A tryptophan, lying in a loop just ahead of an aspartate and an arginine, marks this binding site on the bacterial Fe-S cluster assembly protein SufT. The binder was a three-helix miniprotein of 72 residues. All structures and binding outcomes described here were computed, not measured.

Target sequence: MRADREHVTFQRPVMVELVPYGTPIEIGAGMTGHITQALGGNFTLVVDGQMVRLKGSDADAIGKDAADAQQHPEPEDDDGADLHTRIYRALATCYDPEIPVNIVELGLIYACEIEPLDDGRSLVRIQMTLTAPGCGMGEVLANEVADKVLALRGVGEVKVDLVFDPPWDRYRMSEAAQLALGL

Starting binder, the first working design: SAREELEELGKFFAKARKIAIELIEKDGNREAGIKLFILSNEYVKKQHVELVKKGISPEEIHEVVEFYARLQ

Co-folded model of the target and the binder:
């Protein structure tokens, strides 16, 4: 394992969320921490023994650019693939804040349904779950999912439901993800 | 009692998370820390089902588990 934990000092006060609870807290300028992942447009850090999520839009608070939270290739264009394919490409850019695996490979997406709207665009309904117990970071992650899917051309409305039945377990991860994590 | 089991579950989760975070911060232990997140999350979810069967509300389970985690 490389020693590539990146140390940062907070350069301004900023609101972050405790992982996995979603509780907002403020980190003051001068606090130090370590980046543990920078994926899907967000940072996860350990600050004073607490795991926190910092939005990429606040990257300047730790001396970074928003692009530094995007460690993987950018969005596909609308390249003629059907909407379902484009939706899953977008979902694969969303990451769990504790586990460096995208939400599709984690098996968090239980259903994705597309319905036509009257104006020729689509309503996308997504059922998703969480790896963590409870509903803590769930609304944060669900909002990110909704935002990314709504940004796709042809999508007019997105509804994301958090579901907890059946409960997630590690066997819902893709075989590749289980192998990569030594599970 | 079911309440006692719930409190022990909250303490377990808090301890497991503290250990996982410490593992992630050390060279060569990041994978072990991530595995501990996954396994402890999974265990708590299973115990959640059993506690609900014993009459504890899901809301109370979430509150107690989060309470002990924040006490770290």
């Amino acid at each position: 394992m490389r020693a590539d934990r990146e140390h940062v000092t907070f350069q301004r006060p900023v609101m972050v969320e405790l992982v996995p609870y979603g509780t907002p807290i403020e980190i003051g300028a001068g606090m130090t921490g370590h980046i543990t992942q920078a994926l899907g447009g967000n940072f996860t850090l350990v600050v004073d023994g607490q795991m926190v999520r910092l939005k990429g839009s606040d990257a300047d608070a730790i001396g970074k650019d928003a692009a530094d939270a995007q460690q993987h290739p950018e969005p596909e264009d609308d390249d003629g693939a059907d909407l379902h394919t484009r939706i899953y490409r977008a979902l694969a850019t969303c990451y769990d804040p504790e586990i460096p695996v995208n939400i599709v490979e984690l098996g968090l997406i239980y259903a994705c349904e597309i319905e036509p709207l009257d104006d020729g665009r689509s309503l996308v309904r997504i059922q998703m779950t969480l790896t963590a117990p409870g509903c803590g970071m769930g609304e944060v992650l669900a909002n990110e999912v909704a935002d990314k899917v709504l940004a796709l051309r042809g999508v007019g409305e997105v509804k994301v439901d958090l579901v907890f039945d059946p409960p997630w377990d590690r066997y819902r991860m893709s075989e590749a993800a289980q192998l990569a994590l030594g599970l | 009692s079911a309440r006692e089991e719930l409190e022990e579950l909250g303490k377990f989760f808090a301890k497991a998370r503290k250990i996982a975070i410490e593992l992630i911060e050390k060279d060569g232990n990041r994978e072990a820390g991530i595995k501990l997140f996954i396994l402890s999350n999974e265990y708590v979810k299973k115990q959640h089902v059993e506690l609900v069967k014993k009459g504890i509300s899901p809301e109370e389970i979430h509150e107690v588990v989060e309470f002990y985690a924040r006490l770290q």

## Variant 1: positions 13, 24 and 34

Together, Phe13Leu, Ile24Phe and Ile34Thr were predicted to impair binding severely. In the starting binder, Phe13 had rested against the target's Tyr21 and Pro133, Ile24 against Thr36, and Ile34 against Pro100. The variant had no reliable placement, so the loss could not be traced to one replacement.

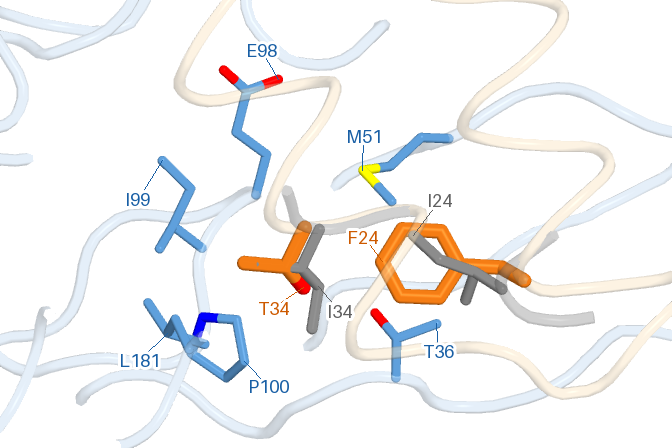
Ile34Thr and Ile24Phe near target Pro100 and Thr36, with old side chains gray, new ones orange and target residues blue. Here and below, any dashes link polar atoms that lie close in one sampled model; the discussion ignores those that don't recur across predictions.

## Variant 2: positions 31, 42 and 44

A variant carrying Glu31Phe, Glu42Thr and Val44Leu was predicted to bind far worse. Of these helix 2 residues, Glu31 had only grazed the target, and Val44 had touched its Pro133. Glu42 had formed a salt bridge with target Arg170 and a hydrogen bond to its backbone. Threonine cannot supply that charge pairing, though the cause stayed uncertain without a trustworthy pose.

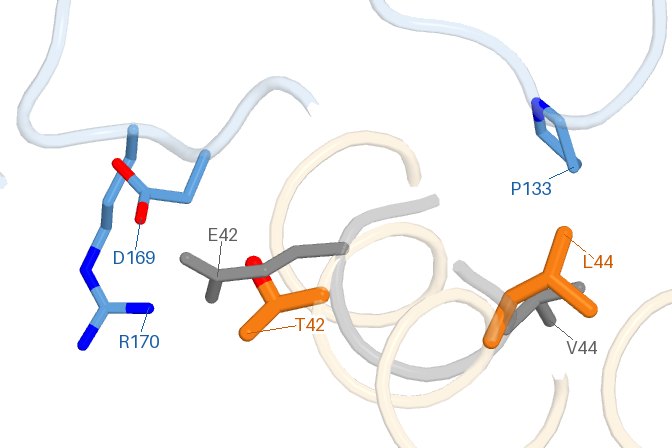
Glu42Thr and Val44Leu near target Pro133, Asp169 and Arg170, with the variant laid onto the earlier pose.

## Variant 3: positions 25, 38 and 66

Glu25Phe, Ile38Leu and Glu66Asp were predicted to weaken binding. Residue 25 traded the target's Arg5 and Val46 for Gln37, Thr44 and Met51. Leu38 lost target Ile99, and residue 66 moved from Tyr21 to Gly134. The whole binder shifted, pulling its Phe13 off Tyr21 and Pro133, and the new contacts apparently did not compensate.

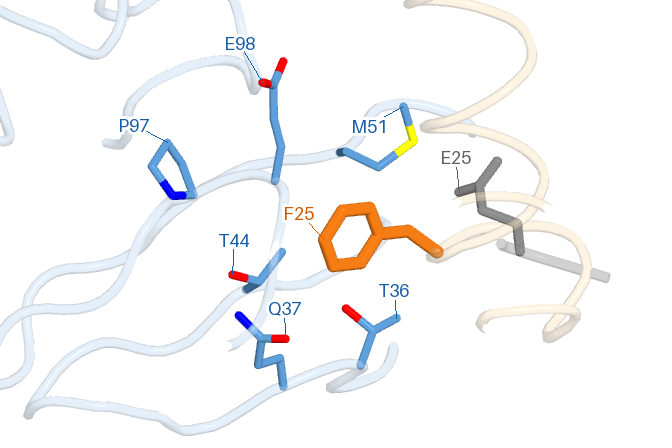
Glu25Phe near target Gln37, Thr44 and Met51, with the old binder laid onto the new pose.

## Variant 4: positions 13, 38 and 42

Combining Phe13Leu, Ile38Leu and Glu42His was predicted to be very harmful, and no dependable complex emerged. Binder Ile38 had sat among the target's hydrophobic Ile99, Trp168 and Leu183. Its reshaping, the lost ring at 13 and the lost negative charge at 42 could each have contributed.

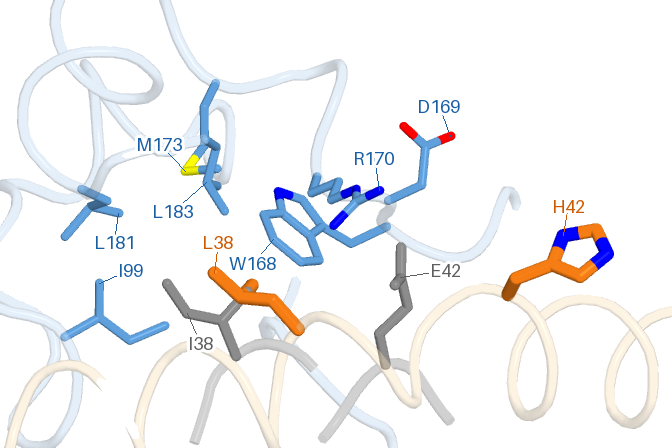
Ile38Leu and Glu42His near target Ile99, Trp168, Arg170 and Leu183.

## Variant 5: position 69

Ala69Gly was predicted to improve binding. The alanine, in helix 3, had pressed on target Tyr21, whereas glycine hardly reached it, and binder Phe13 gained contact with Pro20. Glycine usually destabilizes a helix, but removing the methyl group may have let this target loop settle better. This became the working design.

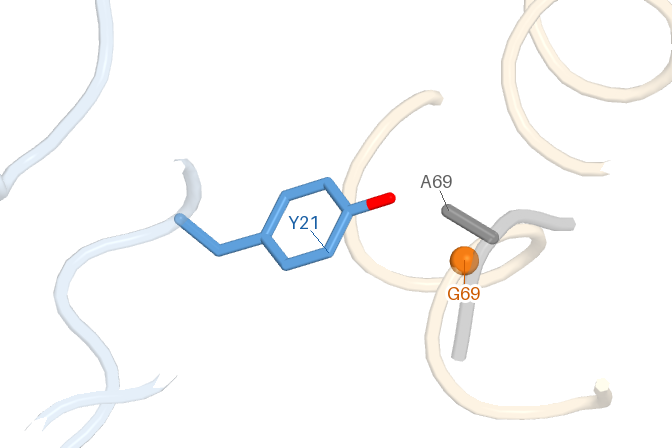
Ala69Gly beside target Tyr21.

## Variant 6: position 42

On its own, Glu42Arg was predicted to weaken binding greatly. The salt bridge and hydrogen bond to target Arg170 vanished, leaving positive charges close together, and binder Leu39 lost its contact with Arg170 too. Although the glutamate had lain near the target's negative Asp169, pairing with Arg170 seemed to matter more.

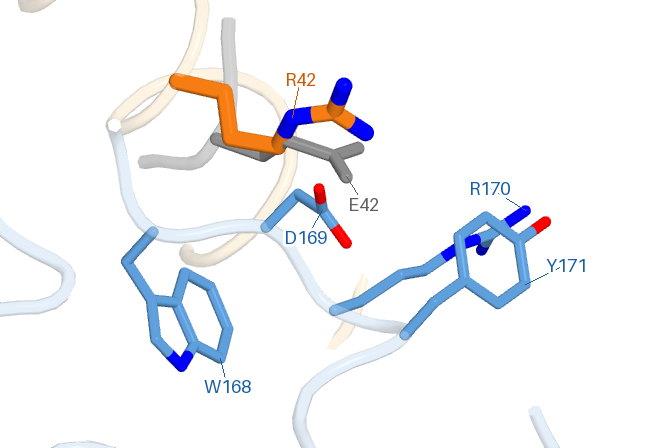
Glu42Arg near target Asp169 and Arg170.

## Variant 7: positions 31, 38 and 42

With Glu31Phe, Ile38Phe and Glu42Tyr, the binder was predicted to bind much worse, and its position could not be established. Tyrosine removed the charge facing target Arg170, while phenylalanine may have crowded the space by Ile99 and Trp168. Neither effect was isolated.

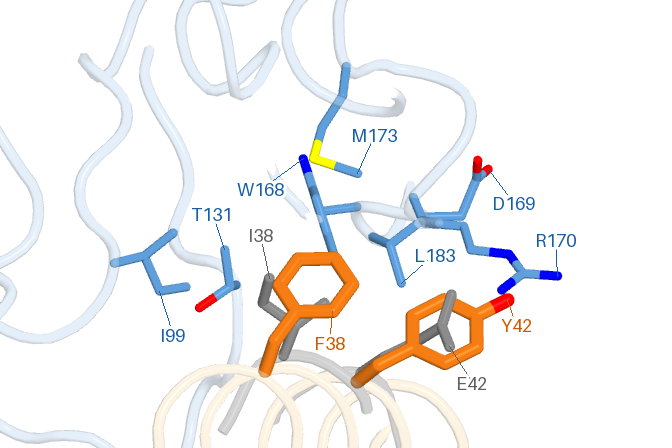
Ile38Phe and Glu42Tyr near target Ile99, Trp168 and Arg170.

## Variant 8: position 35

Lys35Leu was predicted to leave binding about the same. The lysine's hydrogen bond to the backbone of target Gly182 gave way to packing on Leu183, which binder Ile38 stopped touching. These changes may have balanced out, and the working design kept lysine.

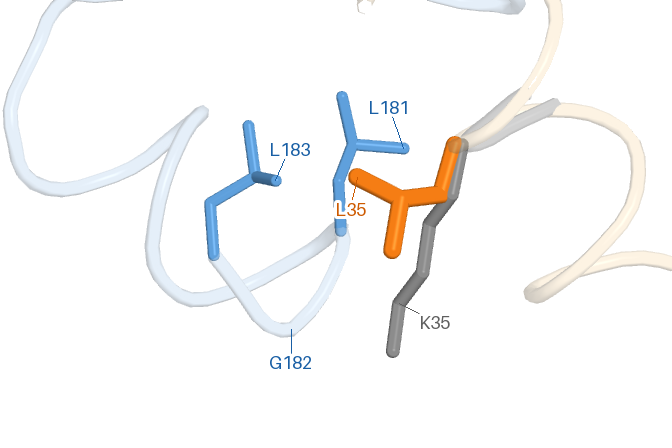
Lys35Leu near target Gly182 and Leu183.

## Variant 9: positions 24, 25 and 66

The set Ile24Ala, Glu25Ile and Glu66Leu was predicted to impair binding. Binder residues 24 and 25 lost backbone hydrogen bonds to target Arg5, and the glutamates' bonds to target His34 and Thr23 disappeared. Ile25 packed around target Val46 and Met51, but the pose shifted. As in variant 3, a hydrophobic residue at 25 accompanied a displaced binder, without being shown to cause it.

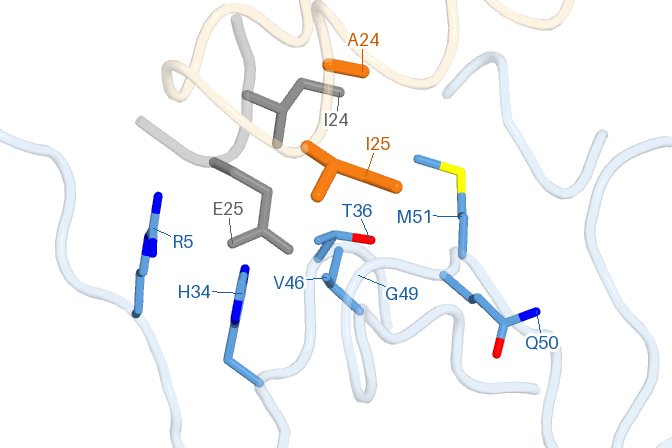
Glu25Ile and Ile24Ala near target Arg5, His34, Val46 and Met51.

## Variant 10: position 42

Glu42Lys was predicted to be harmful, though less so than arginine. Lysine found no lasting partner, the bonds to target Arg170 were lost, and binder Leu39 again let go of that residue. Both positive replacements thus suggested that this spot favored an acid.

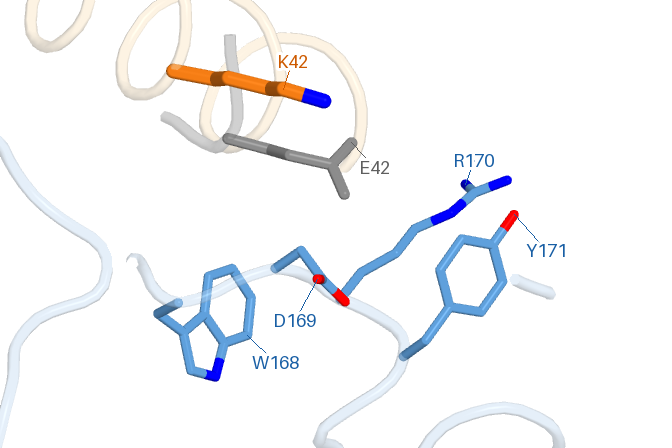
Glu42Lys near target Asp169 and Arg170.

## Variant 11: positions 41, 45 and 62

Asn41Arg, Lys45Ser and His62Ser were jointly predicted to strengthen binding. Where asparagine had hydrogen-bonded to target Glu98, Arg41 formed salt bridges with Asp96 and Glu98. Ser45 bonded to the backbone of target Thr131, in place of lysine's bonds to Leu130 and Ala132, and Ser62 left Tyr21 to bond with the Gly134 backbone. Charge pairing and a closer approach by small polar side chains were both plausible explanations. All three entered the working design.

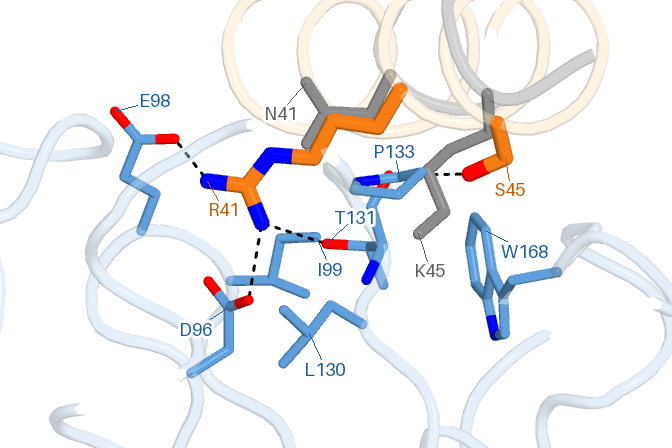
Lys45Ser and Asn41Arg near target Asp96, Glu98, Thr131 and Trp168.

## Variant 12: position 34

Ile34Leu was predicted to be harmless but no help. Leucine kept the contact with target Pro100 and added Leu181, so either branched hydrophobic side chain appeared to suit this patch. Isoleucine stayed.

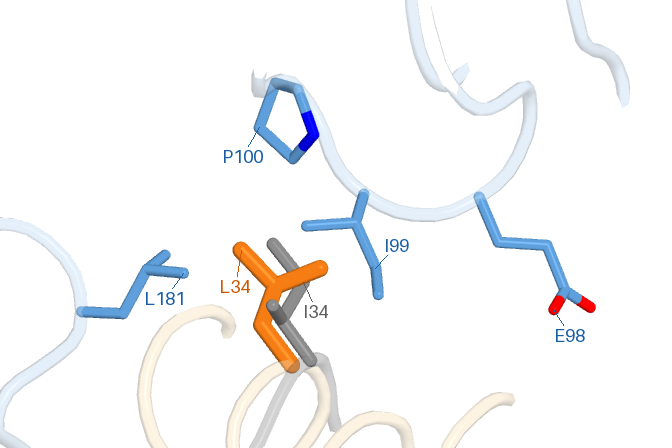
Ile34Leu near target Pro100 and Leu181.

## Variant 13: position 66

Predicted binding hardly changed with Glu66Met, which was not kept. Methionine still lay against target Tyr21 but gave up the hydrogen bond to Thr23. That bond may have been worth little, or been offset as binder Phe13 and Arg17 gained contact with Tyr21.

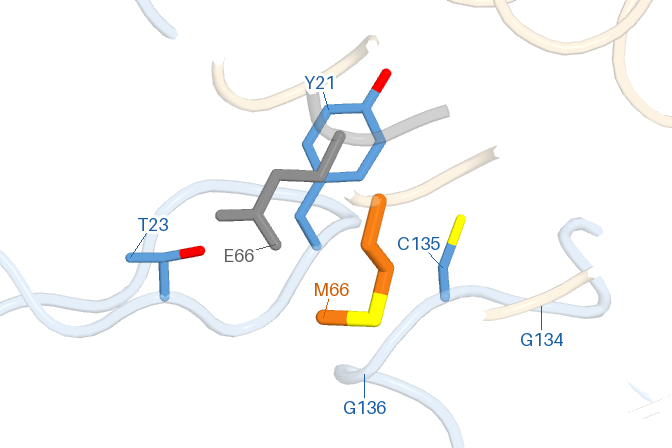
Glu66Met near target Tyr21 and Thr23.

## Variant 14: position 41

Arg41Lys was predicted to bind about as well as the working design. Lysine preserved the salt bridge to target Glu98 and the hydrogen bond to Thr131, but not the bridge to Asp96. A positive charge reaching Glu98 therefore seemed sufficient. Arginine was retained.

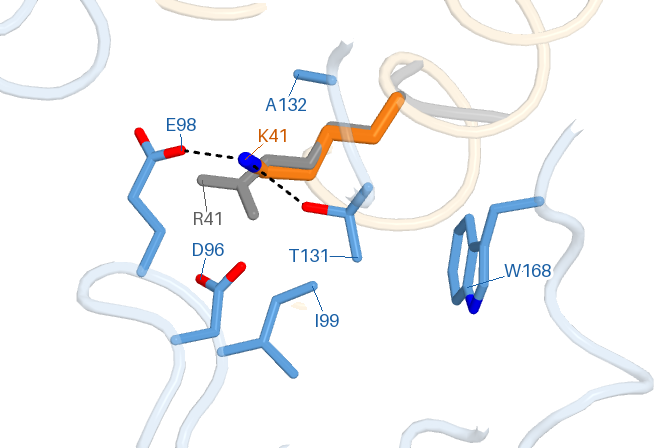
Arg41Lys near target Asp96, Glu98 and Thr131.

## Variant 15: position 17

Arg17Asn, in helix 1, was predicted to be helpful and was carried forward. It surrendered a salt bridge with target Glu98 and a hydrogen bond to the Val19 backbone, but stayed against Pro20 and bonded to Tyr21, which binder Phe13 now touched as well. With binder Arg41 already pairing with Glu98, a shorter polar residue may have been the better fit.

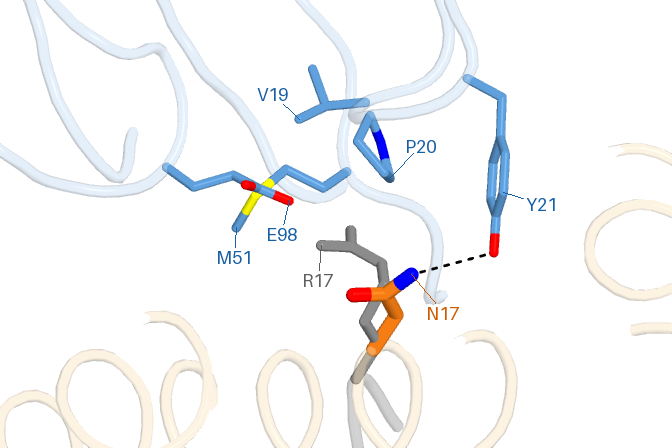
Arg17Asn near target Pro20, Tyr21 and Glu98.

## Variant 16: positions 27, 38 and 48

The binder with Asp27Tyr, Ile38Val and His48Tyr was predicted to bind better, and became the working design. Residue 27 made no consistent contact in either form. Val38 kept target Ile99 and Leu183, and Tyr48 kept Pro133 and Phe164. Binder Ile34 gained target Leu181, but such similar contacts did not explain the improvement.

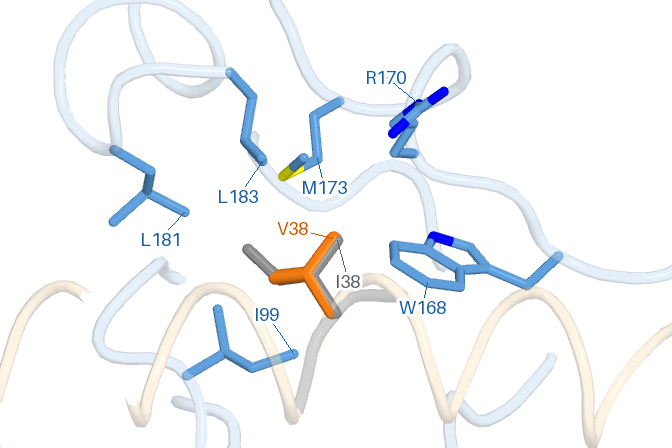
Ile38Val near target Ile99 and Leu183.

## Variant 17: positions 24, 42 and 66

Ile24Leu, Glu42Trp and Glu66Asp were predicted to weaken binding. Residues 24 and 66 only brushed the target before and after. Trp42 spread across target Trp168 through Tyr171 but lost the salt bridge and hydrogen bond to Arg170. Broad packing probably could not substitute for those bonds, although the other replacements may have contributed.

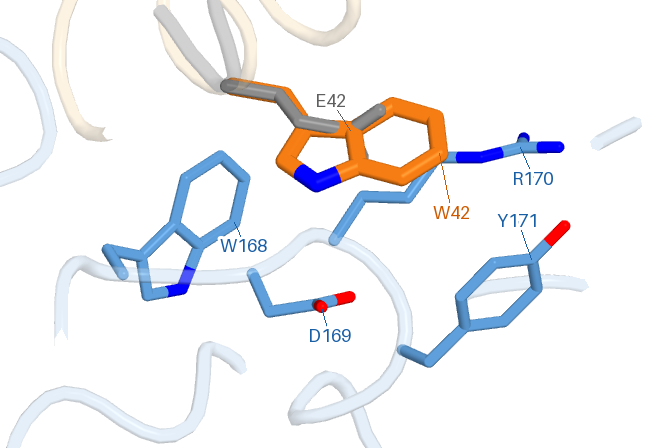
Glu42Trp near target Trp168, Asp169, Arg170 and Tyr171.

## What this target wants

The best design was variant 16, carrying Arg17Asn, Asp27Tyr, Ile38Val, Asn41Arg, Lys45Ser, His48Tyr, His62Ser and Ala69Gly. It had a confidently modelled interface and was predicted to bind far better than the starting binder.

Its sequence: SAREELEELGKFFAKANKIAIELIEKYGNREAGIKLFVLSREYVSKQYVELVKKGISPEEISEVVEFYGRLQ

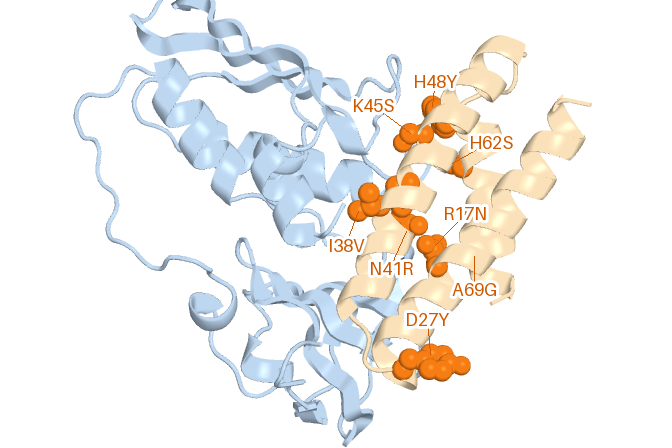
The final complex, with the target pale blue, the binder pale orange and side chains that differ from the start as orange spheres.

The predictions favored opposite charges at the center of helix 2: glutamate at 42 for target Arg170, and arginine or lysine at 41 for target Glu98. Around them sat branched hydrophobic residues, with isoleucine or leucine at 34 on target Pro100 and valine or isoleucine at 38 on Ile99 and Leu183. Binder Phe37 covered target Met51, binder Ile21 met Val46 and Met51, and binder Tyr48 lay on Pro133 and Phe164.

Near the target's Pro20 and Tyr21, the predictions favored asparagine at 17 and glycine at 69, with Phe13 retained. Serines at 45 and 62 suited the backbone of target Thr131 and Gly134, though they were tested only alongside Arg41. Positions 35 and 66 each tolerated a hydrophobic replacement.

The clearest thing to avoid was a positive charge at 42, and every variant that gave up Glu42 was predicted to bind worse. Leucine at 13, hydrophobic residues at 25, and leucine or phenylalanine at 38 also appeared only in poorer variants, but always with other replacements, so the evidence against them was weaker.